# Fitting an antibody to a bacterial STAS domain

A glycine sits partway along a helix of this bacterial STAS domain-containing protein, leaving a gap among bulkier isoleucine and leucine neighbours. Two serines lie at the start of the helix, and a nearby stretch mixes leucines with glutamates.

The target sequence: MTIDTAITQKENETEIMITGELDEQGAEQLKEAFTALLAQAPTVVKINLIGTEIMGSSAIGKILLFYKNFTVGGGRLSVINLAPHLLELFKELKLDSLFPIVGR

The starting antibody variable domains: VH: QVQLQQSGAELVRAGSSVKMSCKASGYDFEFSIMNWVKQRPGQGLEWIGYIIPIVDLVSYNEKFKGKTTLTVDRSSSTAYMQLRSLTSEDAAVYFCARADFFGSVYLTRAMESWGQGTTLTVSS VL: DIQMTQTTSSLSASLGDRVTISCRASQDISKNLNWYQQKPDGTVKLLIYYASSLHSGVPSRFSGSGSGTDYSLTISNLEHEDIATYFCQQSRRFPRTFGGGTKLEIK

In silico complex, binder last:
Amino acid sequence: MTIDTAITQKENETEIMITGELDEQGAEQLKEAFTALLAQAPTVVKINLIGTEIMGSSAIGKILLFYKNFTVGGGRLSVINLAPHLLELFKELKLDSLFPIVGR
Amino acid sequence: QVQLQQSGAELVRAGSSVKMSCKASGYDFEFSIMNWVKQRPGQGLEWIGYIIPIVDLVSYNEKFKGKTTLTVDRSSSTAYMQLRSLTSEDAAVYFCARADFFGSVYLTRAMESWGQGTTLTVSS
Amino acid sequence: DIQMTQTTSSLSASLGDRVTISCRASQDISKNLNWYQQKPDGTVKLLIYYASSLHSGVPSRFSGSGSGTDYSLTISNLEHEDIATYFCQQSRRFPRTFGGGTKLEIK
Repeated sequence: MTIDTAITQKENETEIMITGELDEQGAEQLKEAFTALLAQAPTVVKINLIGTEIMGSSAIGKILLFYKNFTVGGGRLSVINLAPHLLELFKELKLDSLFPIVGR
Repeated sequence: QVQLQQSGAELVRAGSSVKMSCKASGYDFEFSIMNWVKQRPGQGLEWIGYIIPIVDLVSYNEKFKGKTTLTVDRSSSTAYMQLRSLTSEDAAVYFCARADFFGSVYLTRAMESWGQGTTLTVSS
Repeated sequence: DIQMTQTTSSLSASLGDRVTISCRASQDISKNLNWYQQKPDGTVKLLIYYASSLHSGVPSRFSGSGSGTDYSLTISNLEHEDIATYFCQQSRRFPRTFGGGTKLEIK
């Protein structure tokens, strides 16, 4: 199982669009993409999940690790285009208290 | 093998506070959810709240807001629950119970592994 | 809050029997229903999650079913080690809430 990532940079904002299944293997690929993204020292990141319907708990963990590493340097994260069931799960975990979360 | 070792039984005076611990091993403590559950004798179970160790995010059942404080020490893989202003209604067995972020989201919503419980007795 | 009701508080059965324990939610929980076993010594184990998914290491004589507001746990071929109290718990919304429990005795 694989994912594709597409990074778009506009002025002060970096968007990473993720397409594919965020199962255990996809979550590891996501971690690798996040590590590479952190090395570019962005200041604002949007994680775009328009292409993701399936997300295992491992991917949530990787997003939280990215959030922690990114915000220690003053970065600002948001997550956009969550499928309804993923939006519900993120709100149940109160992740919207950590970063903005927007549904489709 | 996942193990949650809870601190021993407590006898504490009404009006005081108590802090109990739950030491975790056999899994990735940071990438998990630690729940706490209350069981009074002869009664069902009540969910107190959870903490997500990697980000120190806490969510409380409103019934326990103000009564409880959940914390973690990530370096020792230990979760803590403090209860304040103890009354006889706080006398119970308290469980820690974890879910992790690996596998199904439906299993993450469950309490997969439980500690043995800590019995709290409150004296007047 | 979602109220969880287990109307049978205790039940007695013979070794080898099949028993069914019921659990009702006060509103639709869309299969977000878990079952736990608490042994007489107080230890608690997850049996079933998401209404019907058997947790790793749980004997196949345990099964779960249901949807909407009505759920059940079935234990076939009862064994002495099945003496316990069984709790349902909804995971659809916070706060998580539990049923009152059903105590199973083997006669």

Numbering runs sequentially along each chain. Binder residues are labelled heavy or light, and all others belong to the target. Every structure and outcome here comes from prediction rather than experiment. A script picks each swap, and the resulting candidate is compared with the parent sequence, the best design so far.

## Heavy G103F

Heavy G103F is predicted to be neutral. In heavy CDR3, the glycine only brushes Glu24, Ser57 and Ser58, and phenylalanine just skims the first two. Heavy Ile54 picks up Leu65, but the new ring finds no real packing on this polar edge. The glycine stays.

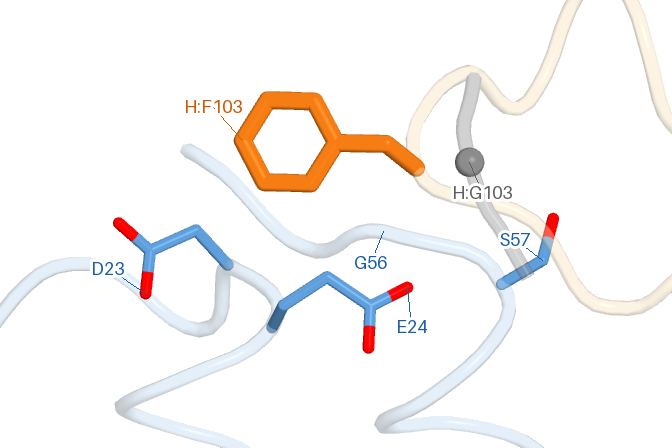
Heavy G103F near Asp23, Glu24, Gly56 and Ser57, with the old side chain gray, the new one orange and target residues blue. Each close-up shows one of several predicted models, with close polar atoms joined by dashes; some don't hold up in repeat predictions, and the text doesn't count them.

## Light S91T

With light S91T, the candidate scores level with the parent sequence. Serine and threonine both lie at the fringe of Glu92, so the extra methyl group in light CDR3 probably has little to act on. The swap is not kept.

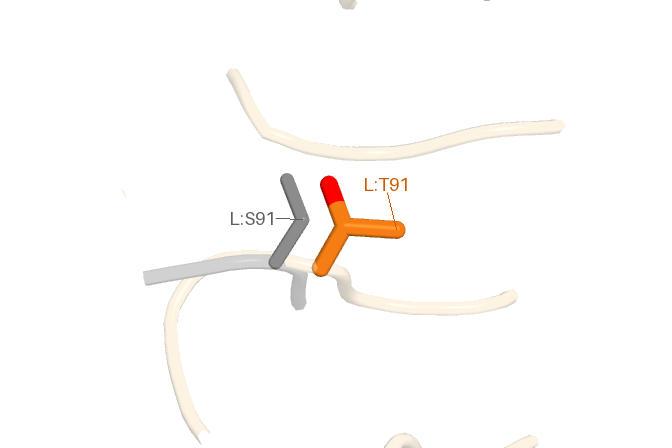
Light S91T, with no target residue near enough to draw.

## Light F94K

Light F94K scores far below the parent sequence. The phenylalanine, in light CDR3, rests against Glu92. Lysine might seem a natural partner for a glutamate, but the prediction no longer places the antibody reliably, so its contacts cannot be read. The ring may provide a broad support that a flexible, charged chain cannot, and it is retained.

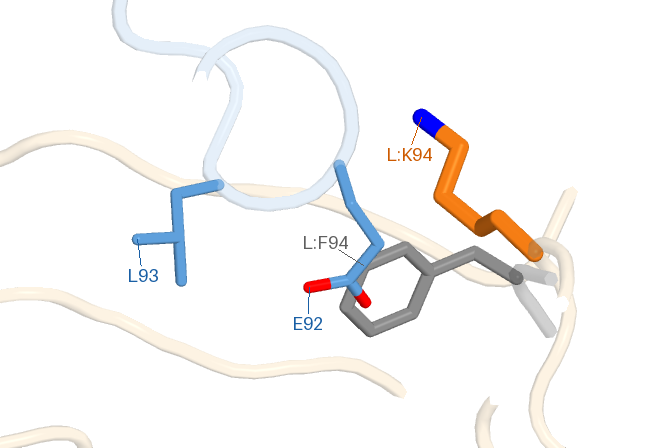
Light F94K beside Glu92 and Leu93.

## Heavy R109G

Heavy R109G makes no appreciable difference in silico. The CDR3 arginine lies against Glu92 and forms a salt bridge with it, while glycine makes no lasting contact. However, light Arg93 now pairs with Glu92, and the heavy Phe101 backbone gains a hydrogen bond to Ser57. These may offset the loss. The parent sequence is unchanged.

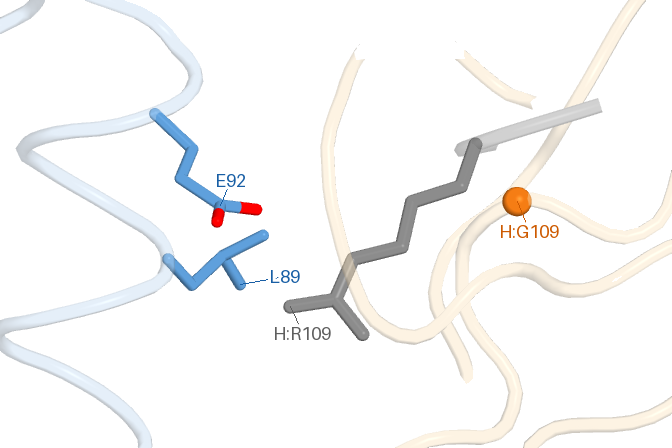
Heavy R109G near Leu89 and Glu92.

## Heavy F31I

The modelled interface improves greatly with heavy F31I. Both side chains reach from CDR1 to Gly61 and Leu65. Elsewhere, the heavy Val105 backbone gains a hydrogen bond to Ser57, and heavy Ile54 leaves Leu64. The contacts alone do not explain so large a gain, though a compact, branched side chain may sit more comfortably against the helix. This candidate becomes the parent sequence.

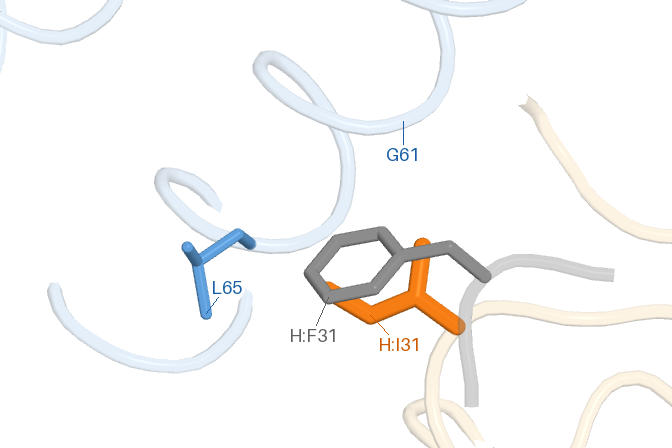
Heavy F31I against Gly61 and Leu65.

## Heavy S104L

Heavy S104L underperforms in silico. Neither serine nor leucine does more than graze Ser57, but neighbouring heavy Val105 loses both its packing on Gly56 and its backbone hydrogen bond to Ser57. Leucine plausibly disturbs CDR3 without finding a hydrophobic partner of its own, and serine stays.

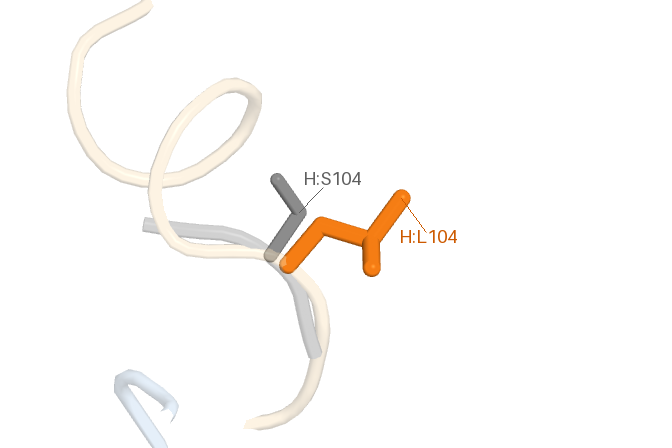
Heavy S104L, with no target residue within drawing range.

## Heavy F101S

Heavy F101S is predicted to be strongly deleterious. This CDR3 ring covers Ser57, Ile60, Gly61 and Leu64, apparently using the room the glycine leaves. Serine keeps the backbone hydrogen bond to Ser58 but none of that packing.

Heavy Ile31 also loses Leu65, and heavy Gly103 loses backbone hydrogen bonds that it makes to Glu24 and Ser57 in this parent sequence. New contacts from heavy Ile33, Phe102 and Arg109 do not make up the difference. The swap is dropped.

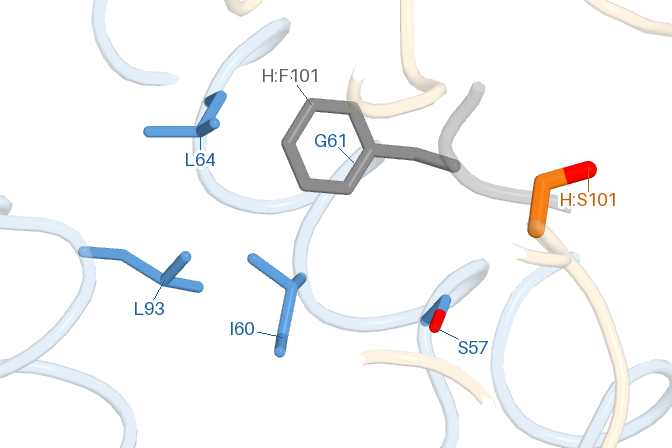
Heavy F101S among Ser57, Ile60, Gly61, Leu64 and Leu93.

## Heavy I52M

Heavy I52M comes out far behind in the prediction. The CDR2 isoleucine sits just at the edge of Leu64 and Leu93, whereas methionine packs against Leu95. An added hydrophobic contact does not account for the decline. Perhaps the branched isoleucine helps shape its loop in a way methionine cannot. Isoleucine remains.

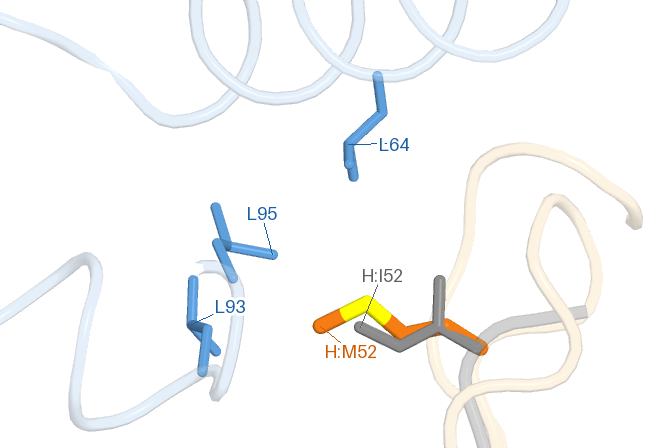
Heavy I52M near Leu64, Leu93 and Leu95.

## Heavy F102N

Heavy F102N outperforms the parent sequence in silico. The CDR3 phenylalanine hovers near Glu24, Ser57, Ser58 and Lys62, all polar, without settling on any. With asparagine, the backbone at this position hydrogen bonds to Ser57. Heavy Gly103 adds another such bond, while heavy Val105 gives its own up. A small polar residue seems to let the loop meet this edge more closely, and it is carried forward.

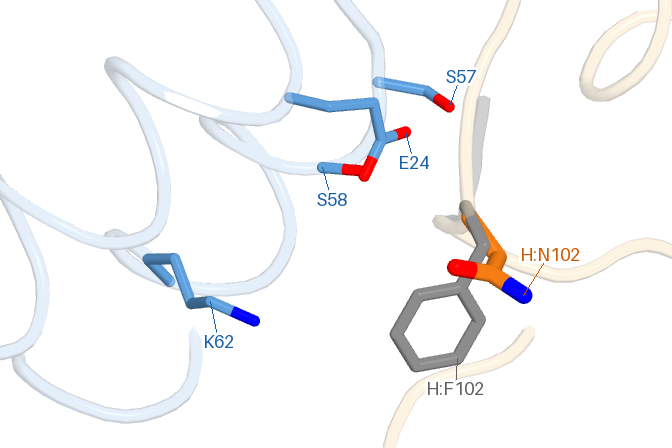
Heavy F102N beside Glu24, Ser57, Ser58 and Lys62.

## Heavy T108Q

Heavy T108Q is predicted to be beneficial. The CDR3 threonine hydrogen bonds to Ser57, and the longer glutamine packs against it instead. Heavy Phe101 now also reaches Leu93, and at Lys94 a backbone hydrogen bond from heavy Val58 replaces packing by heavy Ser59. The benefit may come from this wider reseating. Glutamine joins the parent sequence.

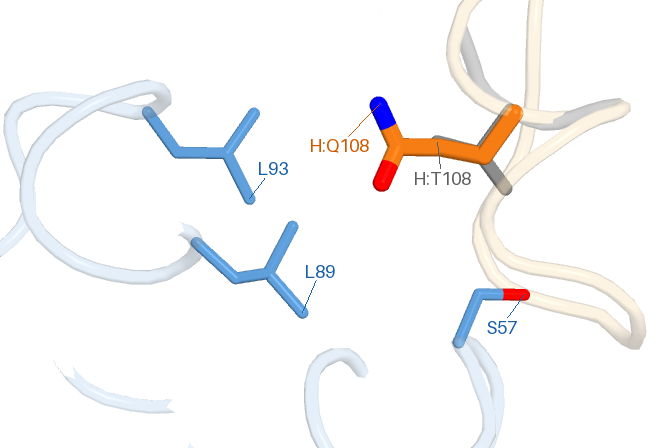
Heavy T108Q near Ser57, Leu89 and Leu93.

## Heavy I31F

Heavy I31F, which restores the original CDR1 residue, scores below the parent sequence. Gly61 and Leu65 are contacted either way. But heavy Phe101 loses Leu93 and heavy Val58 loses its bond to Lys94, while heavy Ser59 returns to Lys94 and the heavy Phe101 backbone bonds to Ser58. The bulkier ring may shift how the antibody sits. Isoleucine, now favored in two backgrounds, stays.

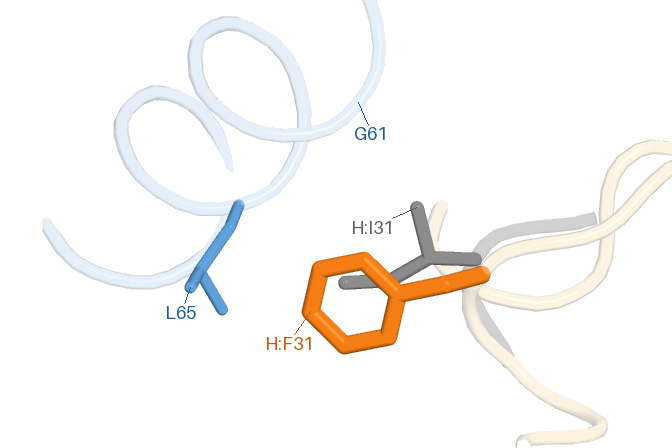
Heavy I31F against Gly61 and Leu65.

## Heavy V55S

The modelled interface deteriorates sharply with heavy V55S. Valine in CDR2 touches both Tyr67 and Leu98, while serine reaches only Leu98. A hydroxyl is probably a poor substitute for branched hydrocarbon between an aromatic ring and a leucine, so valine is retained.

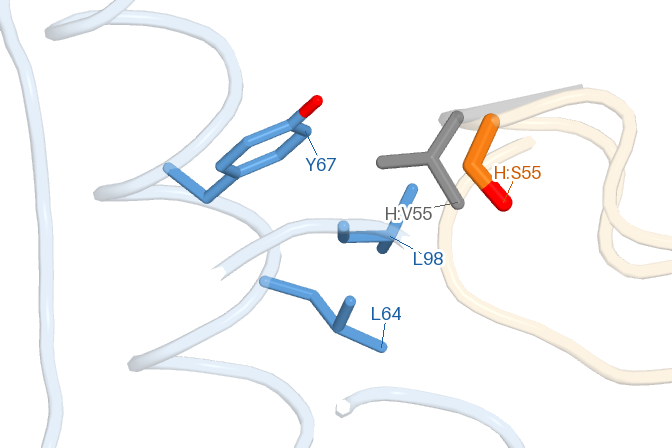
Heavy V55S near Leu64, Tyr67 and Leu98.

## Heavy G103K

Heavy G103K comes out behind in the prediction. By now the glycine backbone hydrogen bonds to Glu24, Ser57 and Ser58. Lysine keeps only a bond to Ser57 and forms no salt bridge with Glu24. Heavy Asn102 loses its bond to Ser57, though heavy Phe101 gains one.

Phenylalanine was tolerated here when the position hardly met the target. Glycine seems to matter once the loop is drawn in close, and it stays.

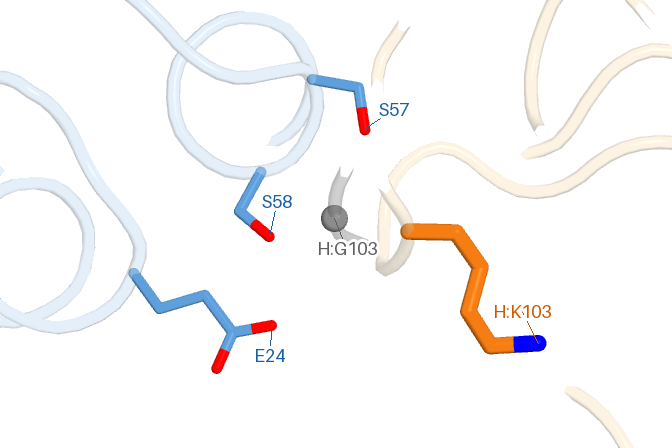
Heavy G103K beside Glu24, Ser57 and Ser58.

## Heavy F101L

Heavy F101L underperforms badly in silico. Phenylalanine spans Ser57, Ile60, Gly61, Leu64 and Leu93, but leucine manages only a backbone hydrogen bond to Ser58. Heavy Ile31 slips off Leu65, and heavy Val105 off Ser57. Together with the serine result, this suggests that the spot needs the reach and flat face of a ring as well as hydrophobicity. Phenylalanine is kept.

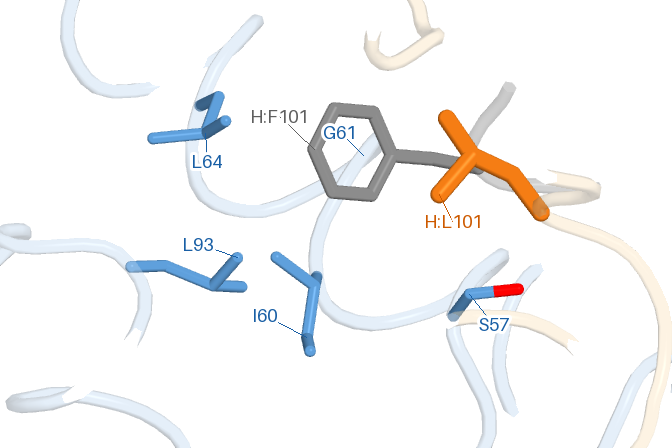
Heavy F101L among Ser57, Ile60, Gly61, Leu64 and Leu93.

## Heavy Q108G

Heavy Q108G scores far below the parent sequence. Glutamine leans on Ser57, whereas glycine has no stable contact. Heavy Ile31 loses Leu65, heavy Ile54 trades Lys68 for Leu64, and heavy Val58 loses its bond to Lys94. Heavy Ile33 and Tyr50 gain contacts with Leu93 and the Glu92 backbone, respectively, without rescuing the result. A side chain here probably braces the interface, glutamine more effectively than threonine. The swap is discarded.

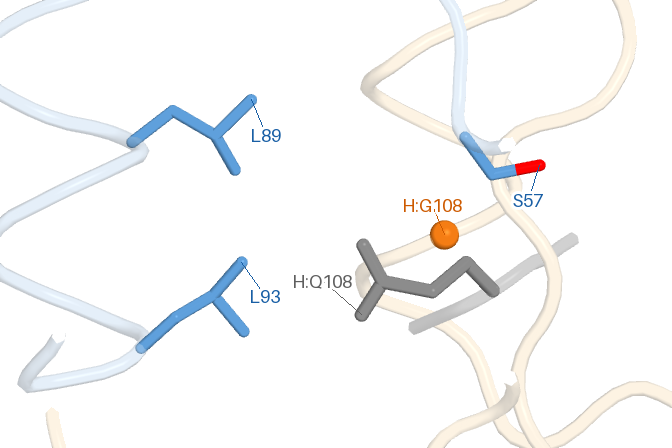
Heavy Q108G near Ser57, Leu89 and Leu93.

## The resulting design

The best design carries heavy F31I, F102N and T108Q, with the light chain unchanged. It comes out far ahead of the start in the prediction, and its interface is modelled with confidence.

Its sequence: VH: QVQLQQSGAELVRAGSSVKMSCKASGYDFEISIMNWVKQRPGQGLEWIGYIIPIVDLVSYNEKFKGKTTLTVDRSSSTAYMQLRSLTSEDAAVYFCARADFNGSVYLQRAMESWGQGTTLTVSS VL: DIQMTQTTSSLSASLGDRVTISCRASQDISKNLNWYQQKPDGTVKLLIYYASSLHSGVPSRFSGSGSGTDYSLTISNLEHEDIATYFCQQSRRFPRTFGGGTKLEIK

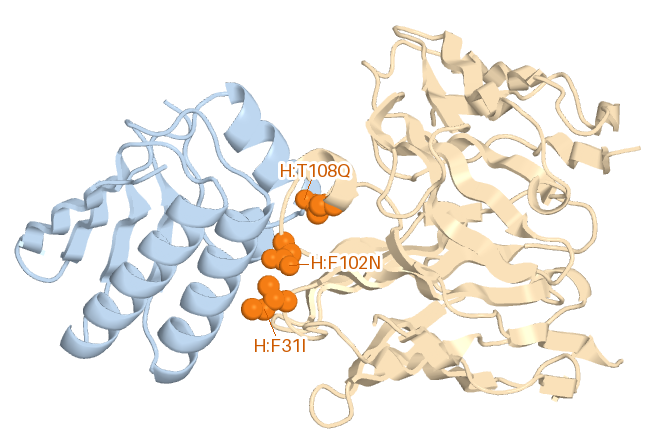
The final complex, with the target pale blue, the binder pale orange and side chains that differ from the start shown as orange spheres.

## What this target wants

The predictions favor a hydrophobic centre: an aromatic ring at heavy 101 over Ile60, Gly61, Leu64 and Leu93, a compact isoleucine at heavy 31 against Gly61 and Leu65, and valine at heavy 55 between Tyr67 and Leu98. They also favor keeping isoleucine at heavy 52, for less clear reasons.

Around Ser57, they favor close backbone hydrogen bonding, with asparagine at heavy 102, glycine at heavy 103 and serine at heavy 104, supported by glutamine at heavy 108. At Glu92, they favor the ring of light Phe94. Arginines pair with Glu88 and Glu92, although heavy Arg109 appeared dispensable in the starting design, where another arginine could step in.

The changes to avoid, as modelled, are shrinking heavy 101 or 108, putting polar residues at heavy 55 or light 94, and adding bulk to the CDR3 tip once it lies close to the target's serines.